A tryptophan on a loop was the most distinctive residue of this site, a broad aromatic side chain accompanied by leucines, tyrosines and histidines. It belonged to an amidase domain-containing protein from Lactobacillus, our target, and facing it was a minibinder of 64 residues with two helices.

The target sequence: MKAGDILVCYGTSSSSNSIPNHVGHAAIASSSSHILEMPNIWSHATHVGKASWFAKHTKGKDYVAVYRVKKHPHYAEDAAGYAYHDMYINNNPKYLLSPNLYDRTTSYCSKYVYCAWYYGATKDSVKHYNTGHYVLPHSFIGNWKGSFVASYVYKVTEY

The starting binder: NEEEKEEAQRLINRFFELIAEIYRILDELESSSSSSSESRRKIRKYRKEAERIFRKLQELKERQ

Modelled complex:
Amino acid sequence: MKAGDILVCYGTSSSSNSIPNHVGHAAIASSSSHILEMPNIWSHATHVGKASWFAKHTKGKDYVAVYRVKKHPHYAEDAAGYAYHDMYINNNPKYLLSPNLYDRTTSYCSKYVYCAWYYGATKDSVKHYNTGHYVLPHSFIGNWKGSFVASYVYKVTEY
Amino acid sequence: NEEEKEEAQRLINRFFELIAEIYRILDELESSSSSSSESRRKIRKYRKEAERIFRKLQELKERQ
């Protein structure tokens, strides 16, 4: 795991209707050891160790897919730095499924990752969207522009 | 409590599924160059359900 990695959670742990591979959560690695996320609707951003985080998200059939923007390791570090310093420490966003991707006073799981790359790395790293657009956890692969392709690197099924 | 956390996560997952379905329909309409009242009806239905979920999540948030 490296700074700027995109972590996509898959599983059935919160589904009542047996939708296979439902994707309801995403997070960003701040470093090789820690993860930044919007964990639930009652919380602000959290910064947690990877061991406890992966253990929580790999119960049963749950797994985490790890994606990386391989061509831009320094921009990935910038995104991680922004996610930690500007978002987690300074902005301290509260949870809201708001349609405005560019308002940093509120966030949700996949928006947190989007904003880290858009504001922390470069506006050219991700697609620009109009007001009313939601970034989905399972569609991060489609949000990248040009050489900023986020590639699957591995999955974690237990920890 | 854990029941509320699980309910909230199920609602968030459903919200994202509805949005994904709306985007899938919009992509189909763009590629086919056709518009149908059935597609517009489905989008309105899904938007209404997503709005209900948003409000339910706000209710859960305010109970704490």

Every structure here was computed, and the effect of every edit was inferred from how a prediction model scored the interface, so nothing was measured.

At the start, the binder's first helix ran across the site. Its E4, K5 and A8 lay against that tryptophan, the target's W42, while A8 and I12 met the neighboring I41. Farther along, the binder's F15, F16, I19 and Y23 faced a surface that included the target's L97, H133, Y134 and L136. The second helix contributed F54, L57, L60, K61 and, just past its end, Q64. Each step was made on the running best and compared with it.

We began with F15Y/A20R, and predicted binding was greatly reduced. On the first helix, F15 had rested against the target's L97 and Y134, and A20 had only grazed L136 and H138. The variant could not be placed reliably, so there were no new contacts to read. An added hydroxyl beside a leucine might have been unwelcome, or a long charged arginine might have crowded the space an alanine had filled, but the step could not separate the two. We kept the starting design.

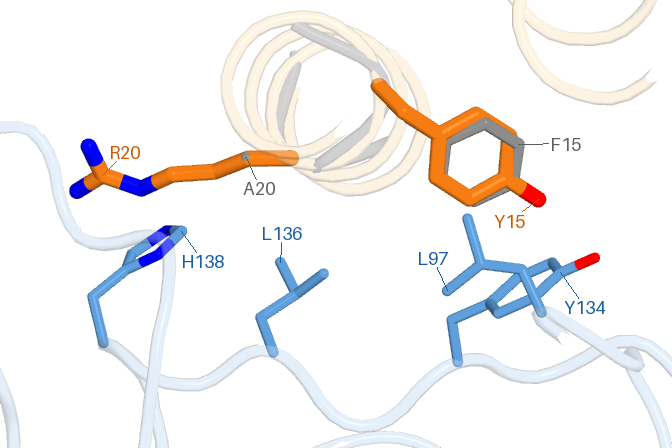
F15Y/A20R laid onto the earlier pose, with old side chains in gray, new ones in orange, and the target's L97, Y134, L136 and H138 in blue. Throughout, dashed lines are the polar contacts of just the one model drawn; the text goes by what most predictions agree on, which may be fewer bonds.

K61F, on the second helix, was strongly disfavored by the calculation. The lysine had donated a hydrogen bond to the backbone of the target's Y95, and with phenylalanine the model found no dependable arrangement of the complex. A phenyl ring has no donor and is much less flexible, so the lost bond, the added bulk or both could have been responsible. K61 stayed.

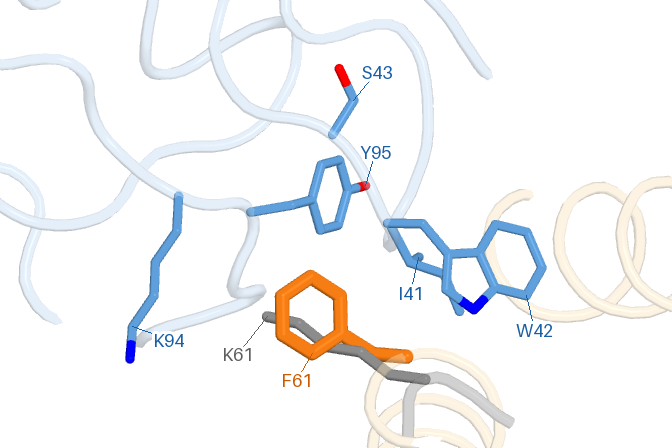
K61F laid onto the earlier pose, near the target's I41, W42, S43, K94 and Y95.

With E4H/F16E, the design was expected to be a much weaker binder. E4 had touched only the target's W42, whereas F16 had sat among G24, L97, Y108, C109, L136 and P137. Again the binder's placement became uncertain. Putting a carboxylate into that largely nonpolar pocket seemed the likelier cause, since a charge is costly to take out of water, although the histidine was not tested alone. Neither edit was kept.

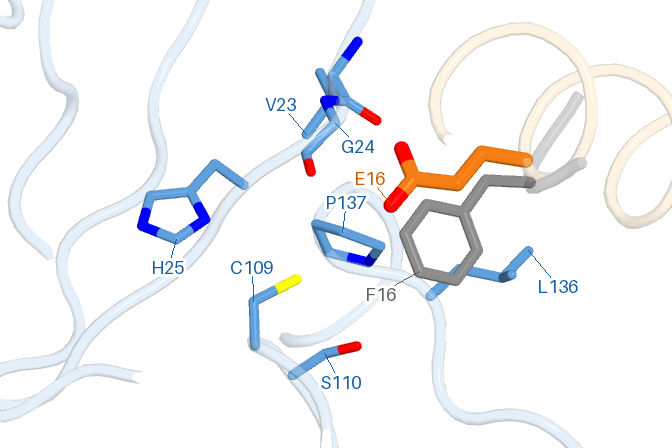
F16E, from E4H/F16E, laid onto the earlier pose beside the target's G24, C109, L136 and P137.

The next step, E6R/I19W, was superior by the score. Both positions lay on the first helix, and position 6 had no consistent contact with the target before or after. I19 had touched the target's Y134 and L136, while the tryptophan touched Y134 alone. Elsewhere, the binder's N13 gained a hydrogen bond to the backbone of G24, and its Y23 came against L136. A broad ring could plausibly have suited the face of Y134, but the arginine might have acted indirectly, so the credit belonged to the pair. It became the running best.

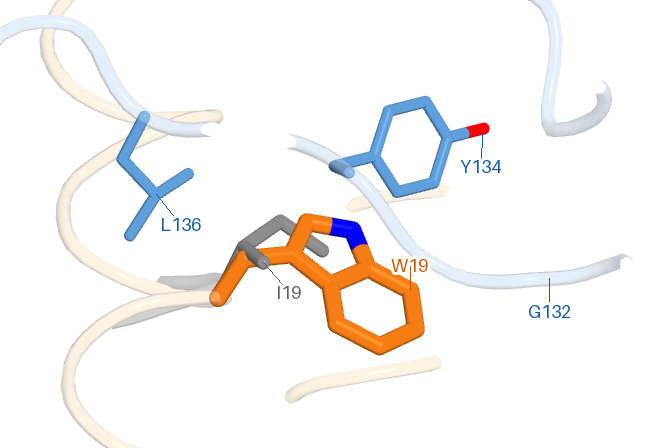
I19W, from E6R/I19W, with the target's G132, Y134 and L136.

Y23S reduced predicted binding. Late in the first helix, the tyrosine had leaned on the target's H133 and L136 and made hydrogen bonds to H133 and to the backbone of Y134. Serine kept none of these. The bond to the target's G24 backbone also passed from the binder's N13 to Q9. Serine still offered a hydroxyl, but apparently on too short a side chain to reach, and the tyrosine was retained.

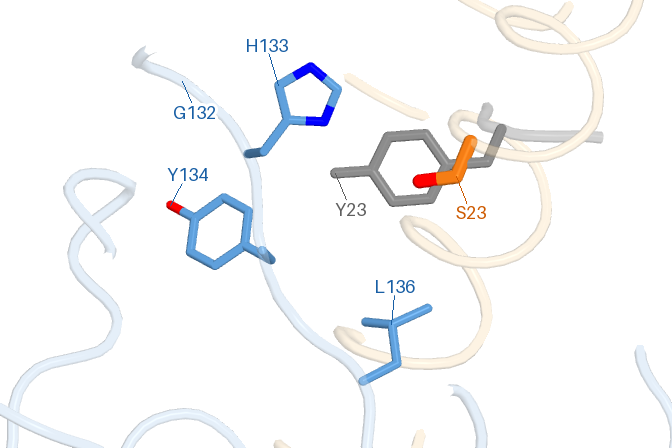
Y23S beside the target's H133, Y134 and L136.

A8M/F15L came out far inferior by the score. The binder's small A8 had fitted against the target's I41 and W42, and F15 against L97 and Y134, and the variant had no trustworthy placement. Methionine might have been too long for the first spot, or leucine a poor substitute for a flat ring in the second. Both edits were hydrophobic, which suggested that shape mattered too, though neither could be blamed individually. We carried neither forward.

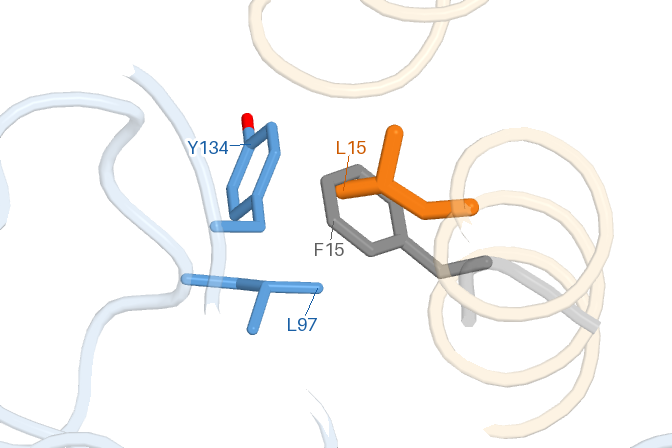
F15L, from A8M/F15L, with the target's L97 and Y134.

Y23Q was disfavored by the calculation. Glutamine preserved both the hydrogen bond and the contact with the target's H133, but gave up the bond to the Y134 backbone and the contact with L136. Taken with the serine, this suggested that reaching H133 was only part of the job, and that tyrosine's rigid ring and distant hydroxyl together served more of the surface. Y23 remained.

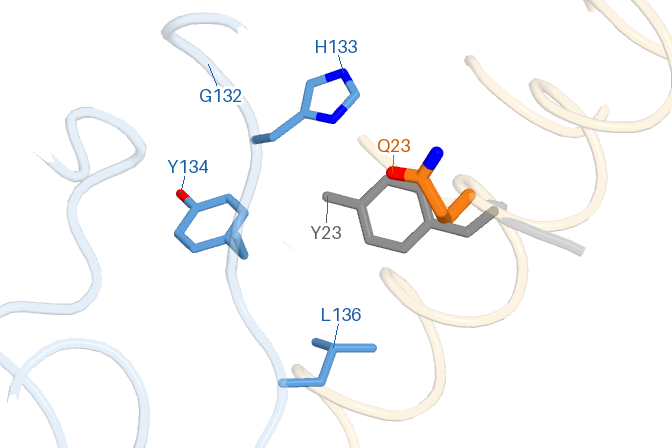
Y23Q with the target's G132, H133, Y134 and L136.

For L57Y, on the second helix, the expectation was a weaker binder. Leucine had touched the target's I41. Tyrosine kept that contact, added Y95 and L97, and formed a hydrogen bond to the L97 backbone. Meanwhile, the binder's F54 lost touch with the target's L96, and N13 lost its bond to G24. The larger ring may have nudged the helices out of position, so that a residue could gain contacts while the design as a whole lost ground. Leucine stayed.

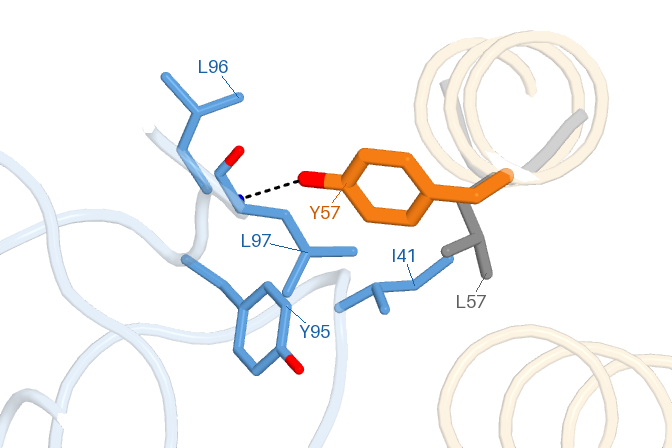
L57Y among the target's I41, Y95, L96 and L97.

E4W improved predicted binding. Near the beginning of the first helix, glutamate and tryptophan both lay against the target's W42, so the partner had not changed. A reasonable inference was that an indole offered that aromatic side chain a better surface than a small charged group had. The binder's N13 lost its bond to the G24 backbone here too, so that bond was evidently not required for a favorable result. The running best now carried E4W/E6R/I19W.

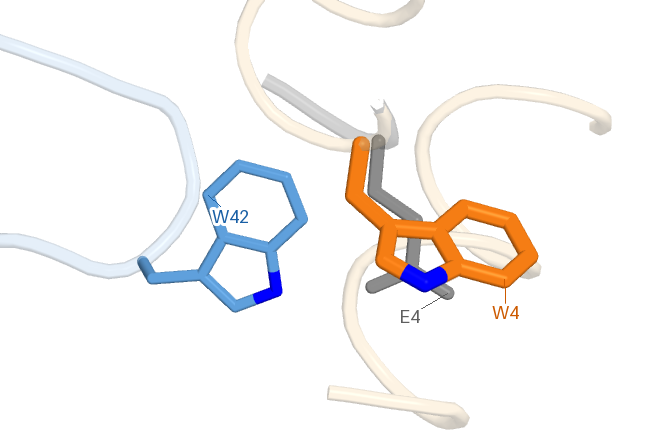
E4W next to the target's W42.

F16Y/K61Q was inferior by the score. Tyrosine at 16 kept the target's C109, L136 and P137 but lost G24, L97 and Y108. K61 had by then been touching I41 and bonding to W42 through its own backbone, as well as bonding to the Y95 backbone. Glutamine kept the I41 contact and the Y95 bond, and exchanged the W42 bond for one to the backbone of I41. The binder's W19 also picked up L136. Either edit could have contributed to the decline, and both were dropped.

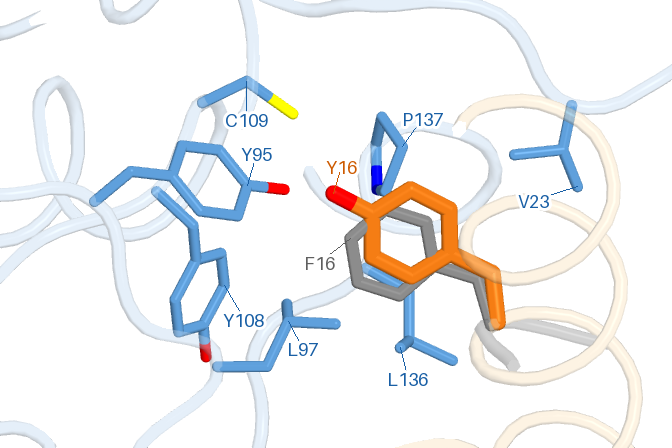
F16Y, from F16Y/K61Q, with the target's L97, Y108, C109, L136 and P137.

F16Y on its own was also expected to give a weaker binder. The ring still met the target's G24, C109, L136 and P137, but no longer L97 or Y108. The hydroxyl was therefore enough to cause a decline, perhaps because it shifted the ring in a snug pocket without gaining a hydrogen bond. That left the effect of K61Q unresolved, and the running best unchanged.

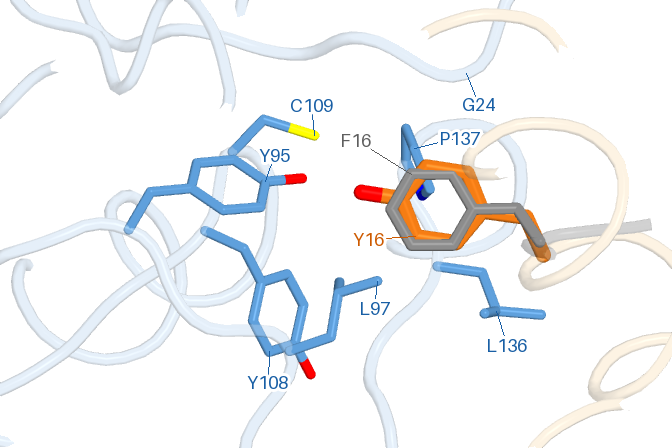
F16Y with the target's G24, L97, Y108, C109, L136 and P137.

The calculation disfavored F16L by a wide margin. Leucine held on to the target's Y108 and L136 and added Y134, but lost G24, L97, C109 and P137. The changes spread along the binder, as I12 gained L97, A20 gained L136, and both L57 and K61 came away from I41. A smaller side chain seemed to leave the pocket underfilled and let the binder settle differently. We kept phenylalanine.

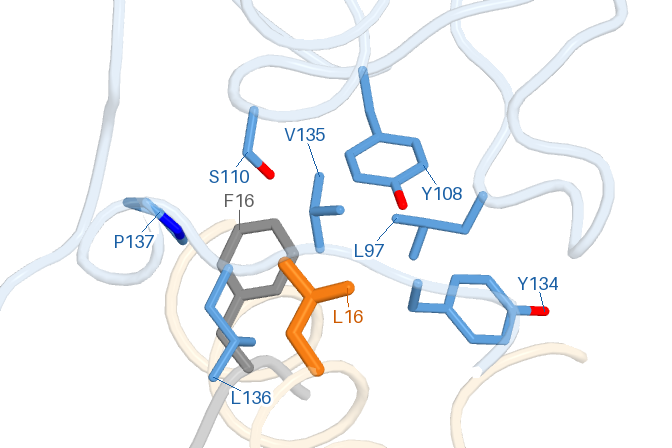
F16L with the target's L97, Y108, Y134, L136 and P137.

With F16Y/K45R, predicted binding was reduced. The tyrosine again lost the target's L97 and Y108, and position 45, on the second helix, had no lasting contact as either lysine or arginine. The result resembled F16Y alone, with no sign that the arginine compensated, and the pair was set aside.

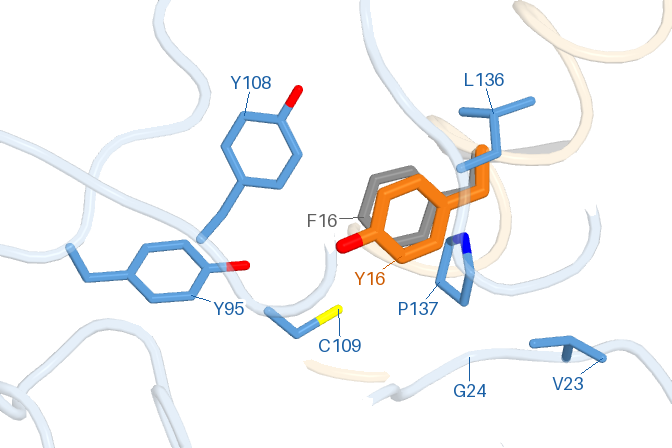
F16Y, from F16Y/K45R, with the target's G24, Y108, C109, L136 and P137.

F16I was expected to be a far weaker binder. Where phenylalanine had spanned the pocket from the target's L97 to P137, isoleucine left the model unsure of the binder's position altogether. Like leucine, it was nonpolar but smaller and not flat, and its branch close to the backbone may have worsened the fit. F16 stayed in place.

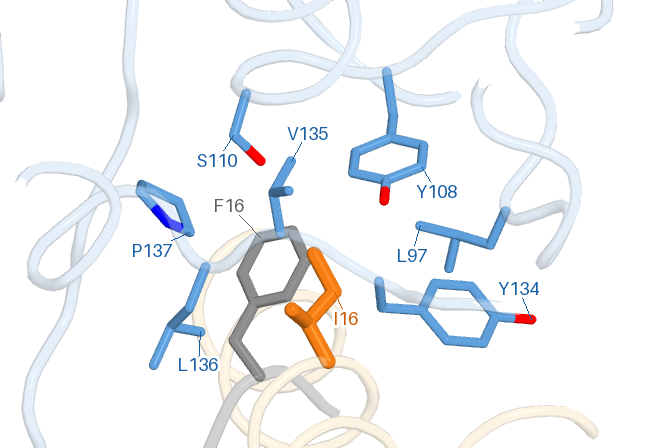
F16I with the target's L97, Y108, Y134, L136 and P137.

W19Y left predicted binding essentially unchanged. Tyrosine rested against the target's Y134 just as tryptophan had, which suggested that either aromatic ring could serve there. With no clear advantage to the edit, the running best kept W19.

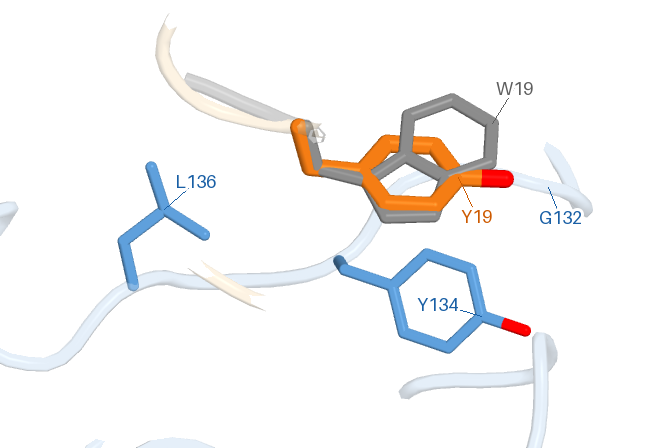
W19Y beside the target's G132, Y134 and L136.

I12T was much inferior by the score. On the first helix, isoleucine had been seated against the target's I41, whereas threonine only brushed I41 and Y95. On the second helix, the backbone of L60 lost its hydrogen bond to the target's W42. Threonine is branched like isoleucine but shorter and polar, so the loss probably reflected a weakened hydrophobic contact that had helped hold both helices against this loop. It was not kept.

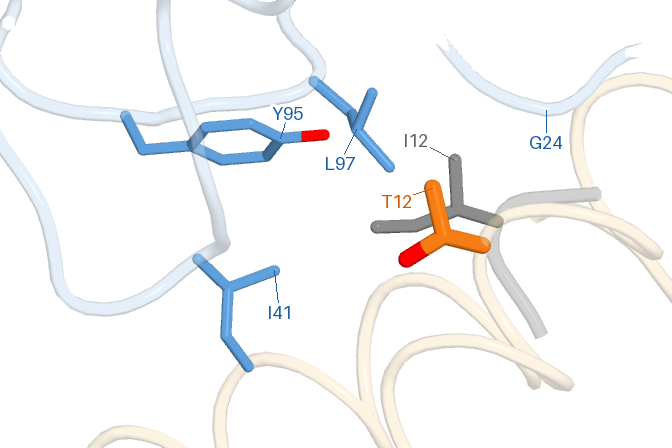
I12T with the target's G24, I41, Y95 and L97.

The best design overall therefore carried E4W/E6R/I19W. It was far superior to the start by the score, and its interface was modelled with confidence.

The final binder: NEEWKREAQRLINRFFELWAEIYRILDELESSSSSSSESRRKIRKYRKEAERIFRKLQELKERQ

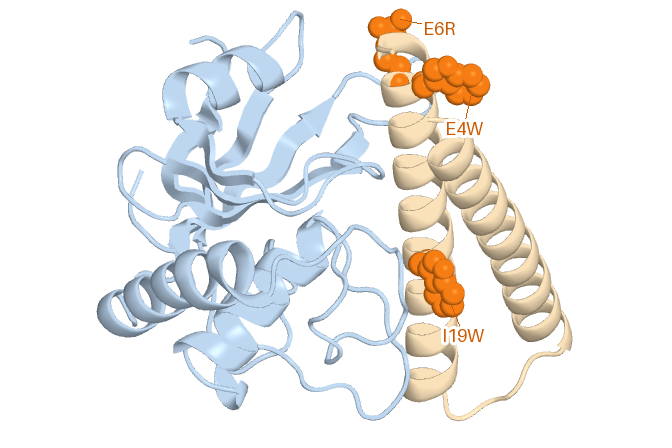
The whole final complex, with the target in pale blue, the binder in pale orange, and the side chains changed by E4W/E6R/I19W as orange spheres.

So what did this target want? The predictions favored, most consistently, phenylalanine at binder position 16, in the pocket formed by the target's G24, L97, Y108, C109, L136 and P137. They favored isoleucine at 12 against I41, tryptophan at 4 against W42, and tyrosine at 23 to reach both H133 and the Y134 backbone. At 19, tryptophan and tyrosine did about equally well against Y134, though the original gain came together with E6R. On the second helix, they preferred leucine at 57 against I41, and lysine at 61, able to donate a hydrogen bond to the Y95 backbone.

The binder's A8 and F15 were best left alone, on the weaker evidence of paired edits. Its K5, Q9, N13, E17, F54 and L60 also met the target in the final model, but were never varied. What the predictions advised avoiding was an added hydroxyl or an aliphatic replacement at 16, and probably a charge there too, along with a smaller polar residue at 12 or 23 and an aromatic ring at 57 or 61.